Minibinder design review: putative pre-16S rRNA nuclease from Candidatus Falkowbacteria

Target sequence: MNILGLDWGKAKIGIALGSDETKIASPILILENNGEWLDRLKRIIVSEMIGIVVIGKPVSLKGDESMSHEFEYFVRQVKKLGKKIVFEDERLSTKLAQGLMRDFKKTKRAQDDDVAATVILQSYLDKL

Starting binder sequence: QRRLSERALRELRRSVGHFKRFLRGAPGYEEIVRDIRRALDEVERLAAAGSSGAFDAIRRLKYLMRYYFFEAAAERR

Here is the predicted structure of the unmutated complex.
């Protein structure tokens, strides 16, 4: 079963792909968070035969109420695609991945969103 | 007991392809790709033989790709 990892941000959405058979996550692309991302995500879900979507949950980490509303809207849109959604807390990754994730969050750039999605998805796959 | 499926092999090849695209331009790219290719070839050889060793070879490939992934991500900063 193929599994998608998503790293939501205000400007960008990072996307990673993996499977429960190989349990290897890899970065595949970054989408602009601009109202067209849902249609592109839908096409990926169909073409890759995705069964599960793993979403990194930033809210549980910070208690940031201002981001909570935008993230909730994002999740509601993803739910329309009809796939099982699993939330992964970025802080539950391996010690090595946590170090890299911390550095990415401090200096995160647009090209780093697919890396973040990969770490999130890999953390989920490692628990299987 | 359990064998690696053809579907799993196709997905693994695609994952390697995504990694190679991500790693393009990194210092030592040619050697990194060669290392990953060798590890993938071992998975395919063991899978074709029906060997349960294919699962251990996937684990080694996964570790190798994860190592290079984080190294390359650190260098992009």
């Amino acid at each position: 079963m193929n599994i998608l990892g998503l790293d939501w941000g205000k400007a960008k959405i990072g996307i990673a792909l993996g499977s429960d058979e190989t349990k290897i996550a890899s970065p595949i692309l970054i989408l602009e968070n601009n109202g067209e991302w849902l249609d592109r995500l839908k096409r990926i879900i169909v073409s890759e035969m995705i069964g599960i979507v793993v979403i990194g949950k930033p809210v549980s980490l910070k208690g940031d109420e201002s981001m909570s509303h935008e993230f909730e809207y994002f999740v509601r849109q993803v739910k329309k695609l009809g796939k099982k959604i699993v939330f992964e807390d970025e802080r539950l990754s391996t010690k090595l991945a946590q170090g890299l994730m911390r550095d990415f969050k401090k200096t995160k750039r647009a090209q780093d969103d697919d890396v973040a999605a990969t770490v999130i998805l890999q953390s989920y796959l490692d628990k299987l | 007991q359990r064998r690696l499926s053809e579907r799993a092999l196709r997905e693994l090849r695609r994952s390697v392809g995504h990694f190679k695209r991500f790693l393009r331009g990194a210092p030592g790219y040619e050697e990194i790709v060669r290392d990953i290719r060798r590890a993938l070839d071992e998975v395919e050889r063991l899978a074709a033989a029906g060997s349960s060793g294919a699962f251990d070879a996937i684990r080694r490939l996964k570790y190798l790709m994860r190592y290079y992934f984080f190294e390359a991500a650190a260098e992009r900063r």

However plausible they look, all structures and binding effects described here were computed rather than measured.

1. F19->Y changed a binder residue in helix 1 that lay against target S26 and P27. The predicted outcome for engagement of the target was a large improvement, and the variant became the running best. Y19 kept those contacts, reached target A25 and hydrogen-bonded to its backbone. The added hydroxyl probably anchored a ring that already fitted.

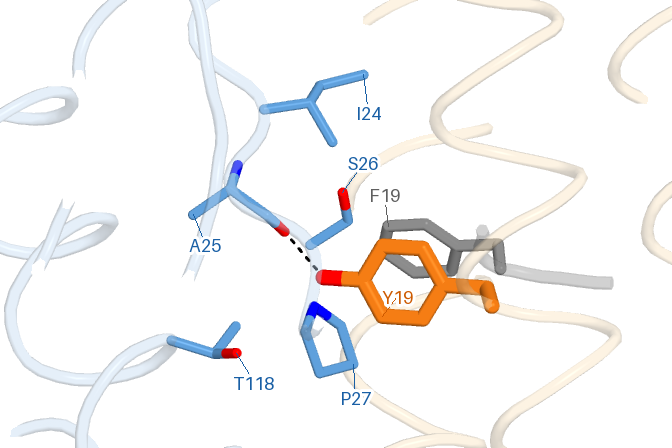
F19->Y beside target A25, S26 and P27, with the old side chain gray, the new one orange and target residues blue. Dashes in these pictures mark polar contacts in a single prediction; only those that persist from model to model count as bonds in the text.

2. E11->Q neutralized a helix 1 glutamate that hydrogen-bonded to target S19 and sat near the like charge of target E21. As a result, predicted affinity decreased, and E11 stayed. Q11 touched target S19 without the bond, and binder A8 and H18 also lost hydrogen bonds. These losses apparently outweighed any relief of repulsion.

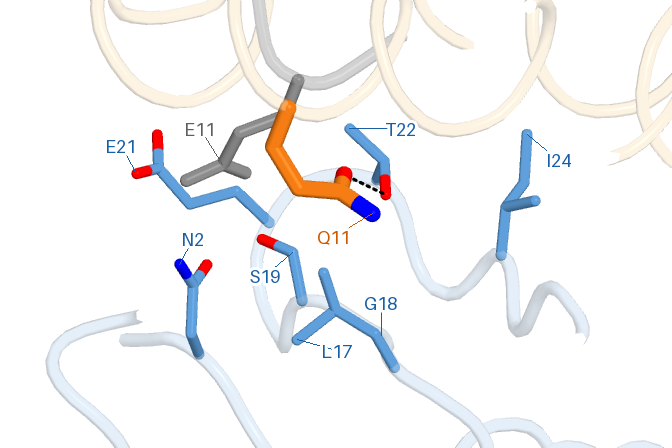
E11->Q beside target S19 and E21.

3. F22->W enlarged a helix 1 ring resting on target P27 and V115. With this substitution, the complex was predicted to form about as readily, and the running best stood. W22 kept both contacts and hydrogen-bonded to target D114, as an indole NH can. Binder R76 lost its salt bridge to the same aspartate, which may have cancelled the gain.

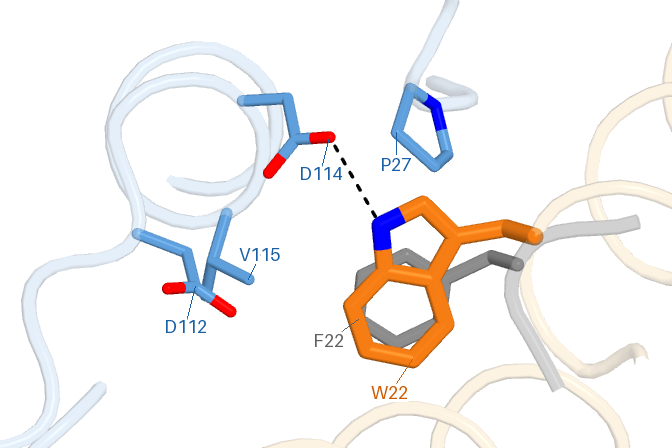
F22->W beside target P27, D114 and V115.

4. H18->Y replaced a helix 1 histidine that touched target S26 and I28 and hydrogen-bonded to the serine. The binder's modelled hold on the target was essentially unchanged, and the substitution was set aside. Y18 covered the same residues without the bond, its larger ring perhaps making up the difference.

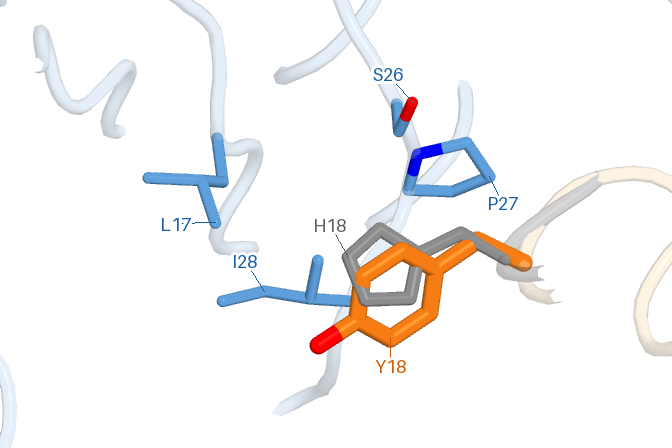
H18->Y beside target S26 and I28.

5. H18->Y and F22->W were combined with E71->Q in helix 3. Binder H18 had met target S26 and I28, F22 had met target P27 and V115, and E71 had grazed target F104. Of the two designs, the better predicted binder was the variant, which became the running best. Y18 and W22 made the contacts each had made alone, while Q71 only brushed target M101. Binder S15 gained a hydrogen bond to target S26, and binder R21 to the backbone of target I28. The larger rings may together have seated helix 1 better, but E71->Q was never tested alone, so the credit could not be divided.

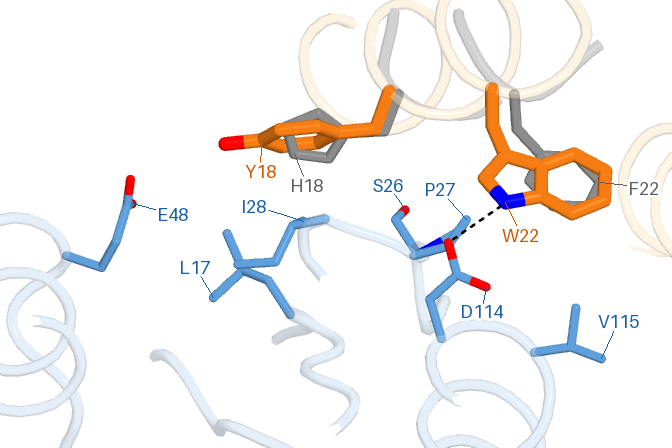
H18->Y and F22->W beside target S26, P27, I28, D114 and V115.

6. E11->T, W22->V and K62->Q came together. E11 had bonded to target S19, and W22 had engaged target P27, D114 and V115. K62, in helix 3, had touched target I24, bonded to the backbone of target K23 and formed a salt bridge with target D126. The set appeared to impair predicted binding severely and was dropped. The binder could not be placed with confidence, so its contacts offered no explanation.

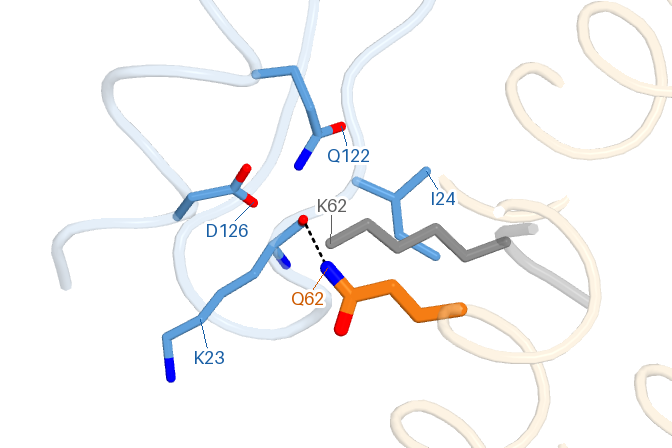
K62->Q beside target K23, I24 and D126.

7. W22->H, I58->H and R77->D altered the ring at target P27, D114 and V115, a helix 3 residue skimming target T22 and I24, and the binder's last residue, beside target K106 and A110. The computed outcome for engagement was a large loss, and none was kept. H22 retained only target P27, H58 bonded to the backbone of target T22, and D77 lay against target T107, near the negative charge of target D112. Reduced ring contact and acid-acid repulsion were both plausible causes.

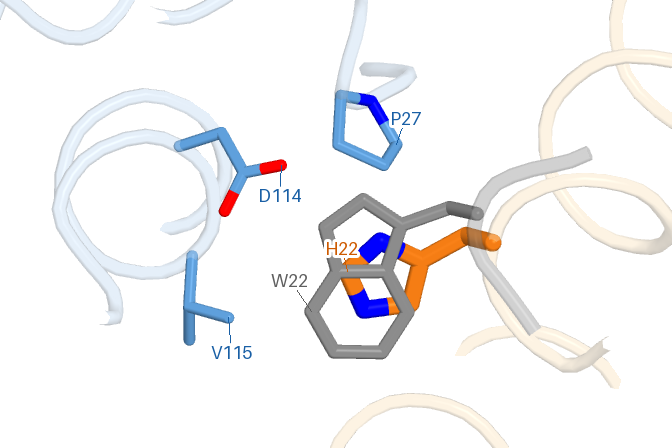
W22->H beside target P27, D114 and V115.

8. Y19->W, W22->F and A74->M changed the tyrosine on target A25 through P27, the tryptophan bonded to target D114, and a helix 3 alanine against target F104. As a result, predicted affinity fell sharply, and the running best stood. W19 bonded to target S26 and the A25 backbone but no longer nestled against that alanine. F22 lacked the bond to target D114, and M74 left target F104, only grazing D103. Binder positions 19 and 74 may have had little room for bulk, though neither substitution was isolated.

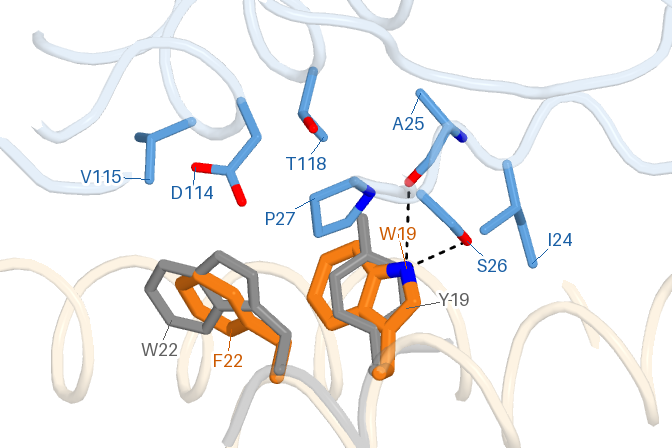
Y19->W and W22->F beside target A25, S26, P27, D114 and V115.

9. R14->E, Y18->H and Y19->F all fell in helix 1, where R14 formed a salt bridge with target E48 and the tyrosines covered target A25 through I28. With these substitutions, the complex was expected to form far less readily, and they were discarded. E14 had no stable partner, H18 kept only target I28, and F19 scarcely reached target S26. The result agreed with the preference for tyrosine in trial 1, but reversing the charge opposite target E48 could also have contributed.

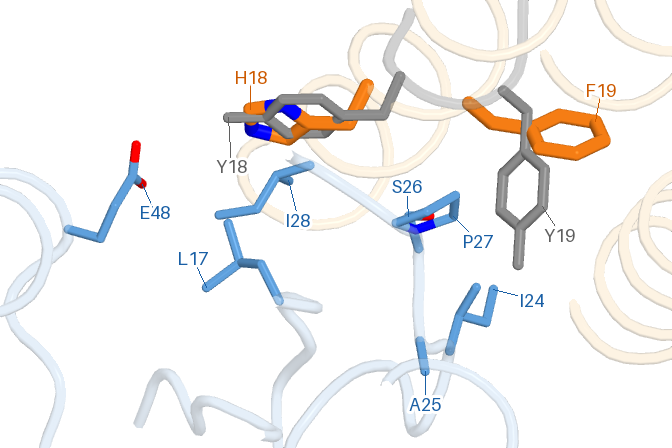
Y18->H and Y19->F beside target A25, S26, P27 and I28.

10. A8->Q lengthened a helix 1 residue in faint contact with target E21 and T22. The predicted hold on the target stayed about the same, and A8 remained. Q8 leaned on target E21 and bonded to its backbone, while binder S5 lost its own bond to that residue, which suggested an even trade.

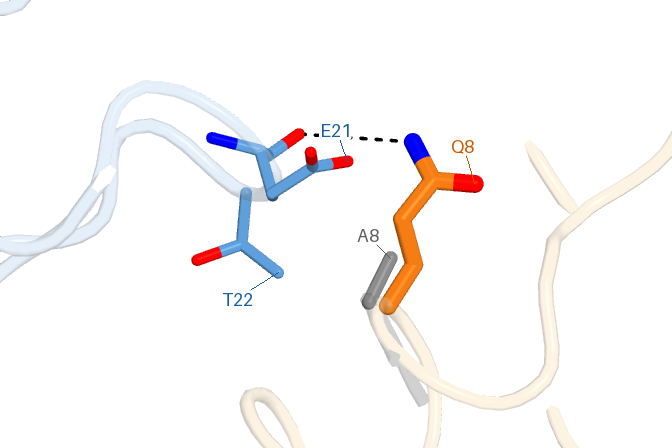
A8->Q beside target E21 and T22.

11. E11->Q was tried on the current running best, where E11 still bonded to target S19. Of the two, the better predicted binder was the running best, by a wide margin. Q11 touched target N2 and S19 without that bond, and binder Y19 lost its bond to the backbone of target A25. The disturbance seemed to spread along helix 1, possibly explaining the heavier cost than in trial 2.

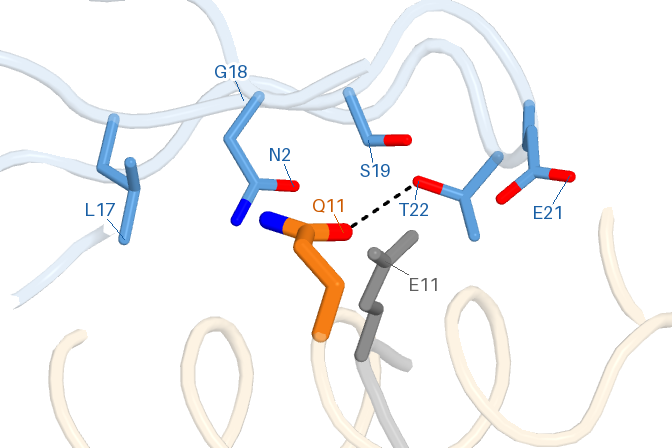
E11->Q beside target N2 and S19.

12. E11->H put a ring in place of the same glutamate at target S19. It appeared to impair binding in the prediction and was not kept. H11 contacted target G18, S19 and T22 and bonded to the threonine, while binder R7 gained a salt bridge with target E21. The added contacts did not explain the loss, though a carboxylate may simply have been the better partner for the serine hydroxyl.

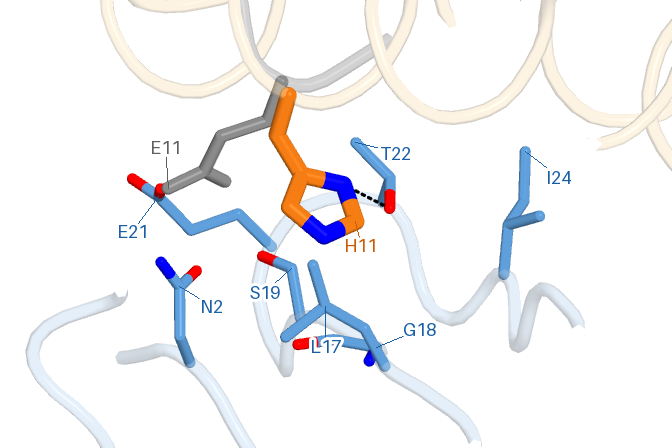
E11->H beside target G18, S19 and T22.

13. R66->M replaced a helix 3 arginine that formed a salt bridge with target D126. The predicted outcome for engagement was an improvement, and the variant became the running best. M66 settled against target L96, binder Y63 gained contact with target L96 and L100, and binder Y67 with target L100. Covering these leucines was probably worth more than a salt bridge for which water competes.

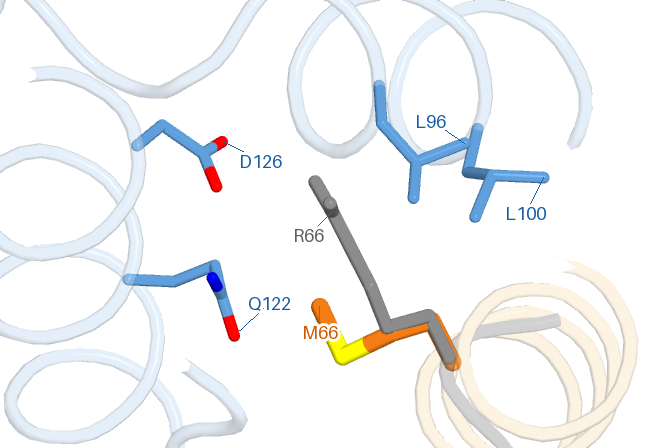
R66->M beside target L96, L100 and D126.

14. S5->D, R7->E and R77->V changed both ends of the binder. S5, in a loop, had bonded to target E21, R7 in helix 1 had rested on it, and R77 had skimmed target K106, Q111 and D112. As a result, computed affinity decreased, and the set was dropped. D5 made no lasting contact, E7 hardly reached target E21, and V77 brushed target T107 and A110. Repulsion between the new acids and target E21 was a likely contributor.

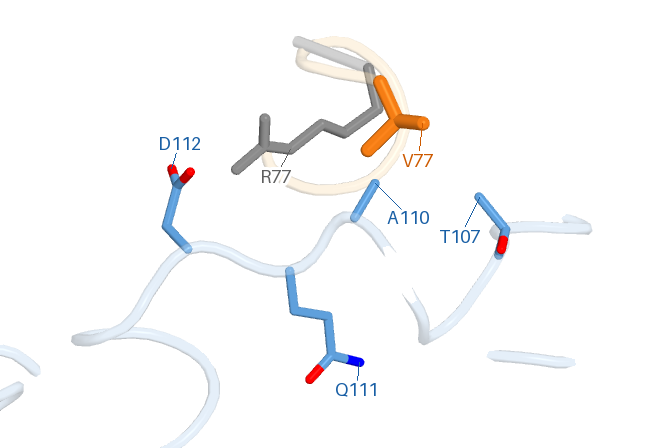
R77->V beside target T107, A110, Q111 and D112.

15. I58->L reshaped a helix 3 side chain that just reached target I24. With this substitution, the complex was predicted to form about as readily, so I58 stayed. L58 made similarly faint contact with target T22, suggesting a peripheral position. Binder K62 regained a bond to the backbone of target K23 while binder E11 lost its bond to target S19, so that bond alone may not explain the preference for glutamate.

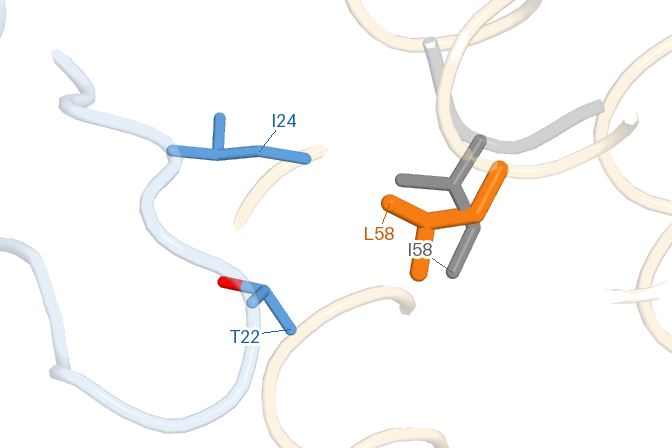
I58->L beside target T22 and I24.

16. F69->Y added a hydroxyl to a helix 3 ring seated among target P27, V115 and T118. The binder's modelled hold loosened, and F69 was retained. Both Y69 and binder W22 lost contact with target V115. Unlike the hydroxyl at binder position 19, this one found no hydrogen bond to the target and probably unsettled a largely nonpolar cluster.

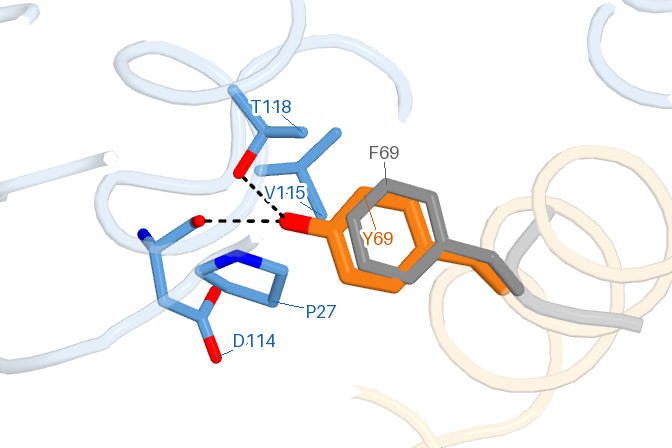
F69->Y beside target P27, V115 and T118.

17. L12->I, A74->V and R77->A came together. L12, in helix 1, had grazed target T22 and I24, A74 had rested on target F104 and K106, and R77 had skimmed target K106, Q111 and D112. Neither design was clearly the better predicted binder, and the running best stood. I12 met target T22, V74 met target D103 and F104, and A77 met target T107. These looked like comparable contacts at the interface's edges.

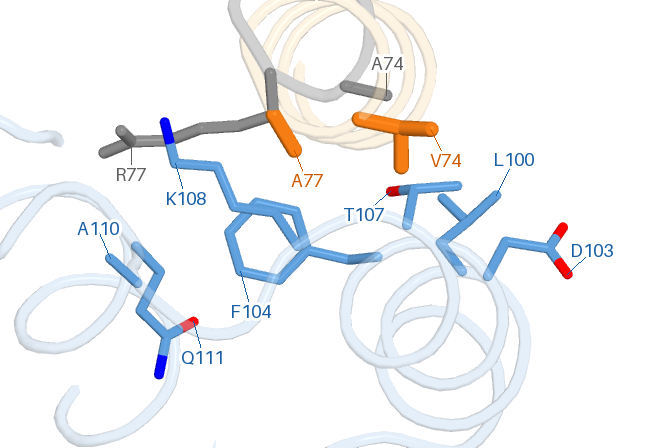
A74->V and R77->A beside target D103, F104 and T107.

18. R77->Q removed the side-chain charge from the terminal residue lying loosely by target K106, Q111 and D112. It appeared to have no real effect on predicted binding and was not carried forward. Q77 rested on target T107, and the binder's tail probably contributed little either way.

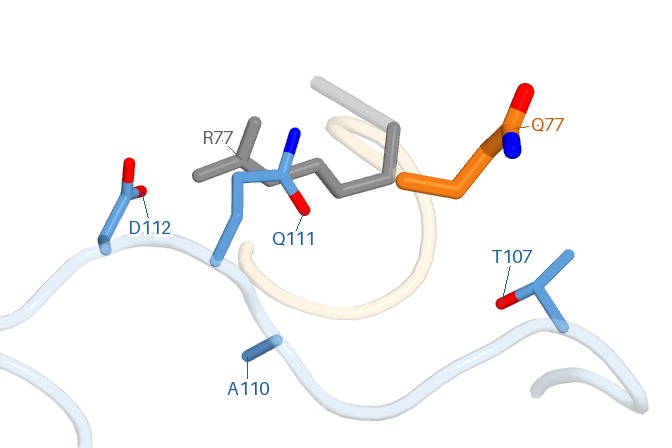
R77->Q beside target T107, Q111 and D112.

The best design overall came from trial 13 and carried H18->Y, F19->Y, F22->W, R66->M and E71->Q. It was predicted to bind far better than the starting design, with a confidently modelled interface.

Final binder sequence: QRRLSERALRELRRSVGYYKRWLRGAPGYEEIVRDIRRALDEVERLAAAGSSGAFDAIRRLKYLMMYYFFQAAAERR

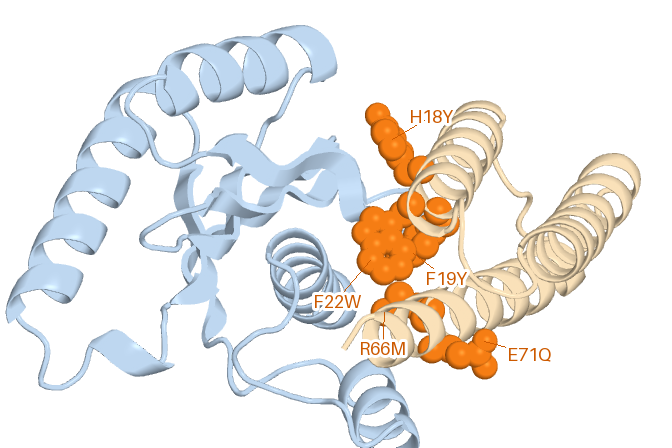
The whole final complex, with the target pale blue, the binder pale orange and side chains that differ from the start as orange spheres.

In binder helix 1, the predictions favored aromatic rings supported by hydrogen bonds along target A25 through I28. Tyrosine at binder position 19, bonded to the backbone of target A25, had the clearest support. Binder Y18 and W22 were neutral singly and came with a gain only when combined with each other and Q71. Glutamate was preferred at binder position 11, facing target S19, and the best design kept binder R14 opposite target E48.

In helix 3, the predictions favored nonpolar coverage: methionine at binder position 66 against target L96, and phenylalanine at 69 among target P27, V115 and T118. Binder Y63, Y67 and F70 covered the patch around target L100 but were never varied, and binder K62, paired with target D126, was never varied alone.

The predictions disfavored glutamine or histidine at binder position 11 and tyrosine at 69. On the weaker evidence of combined substitutions, they also argued against small side chains at 22, tryptophan at 19, methionine at 74, and new acids facing target E21, E48 or D112. Binder positions 8, 12, 58, 74 and 77 tolerated modest changes without predicted gain.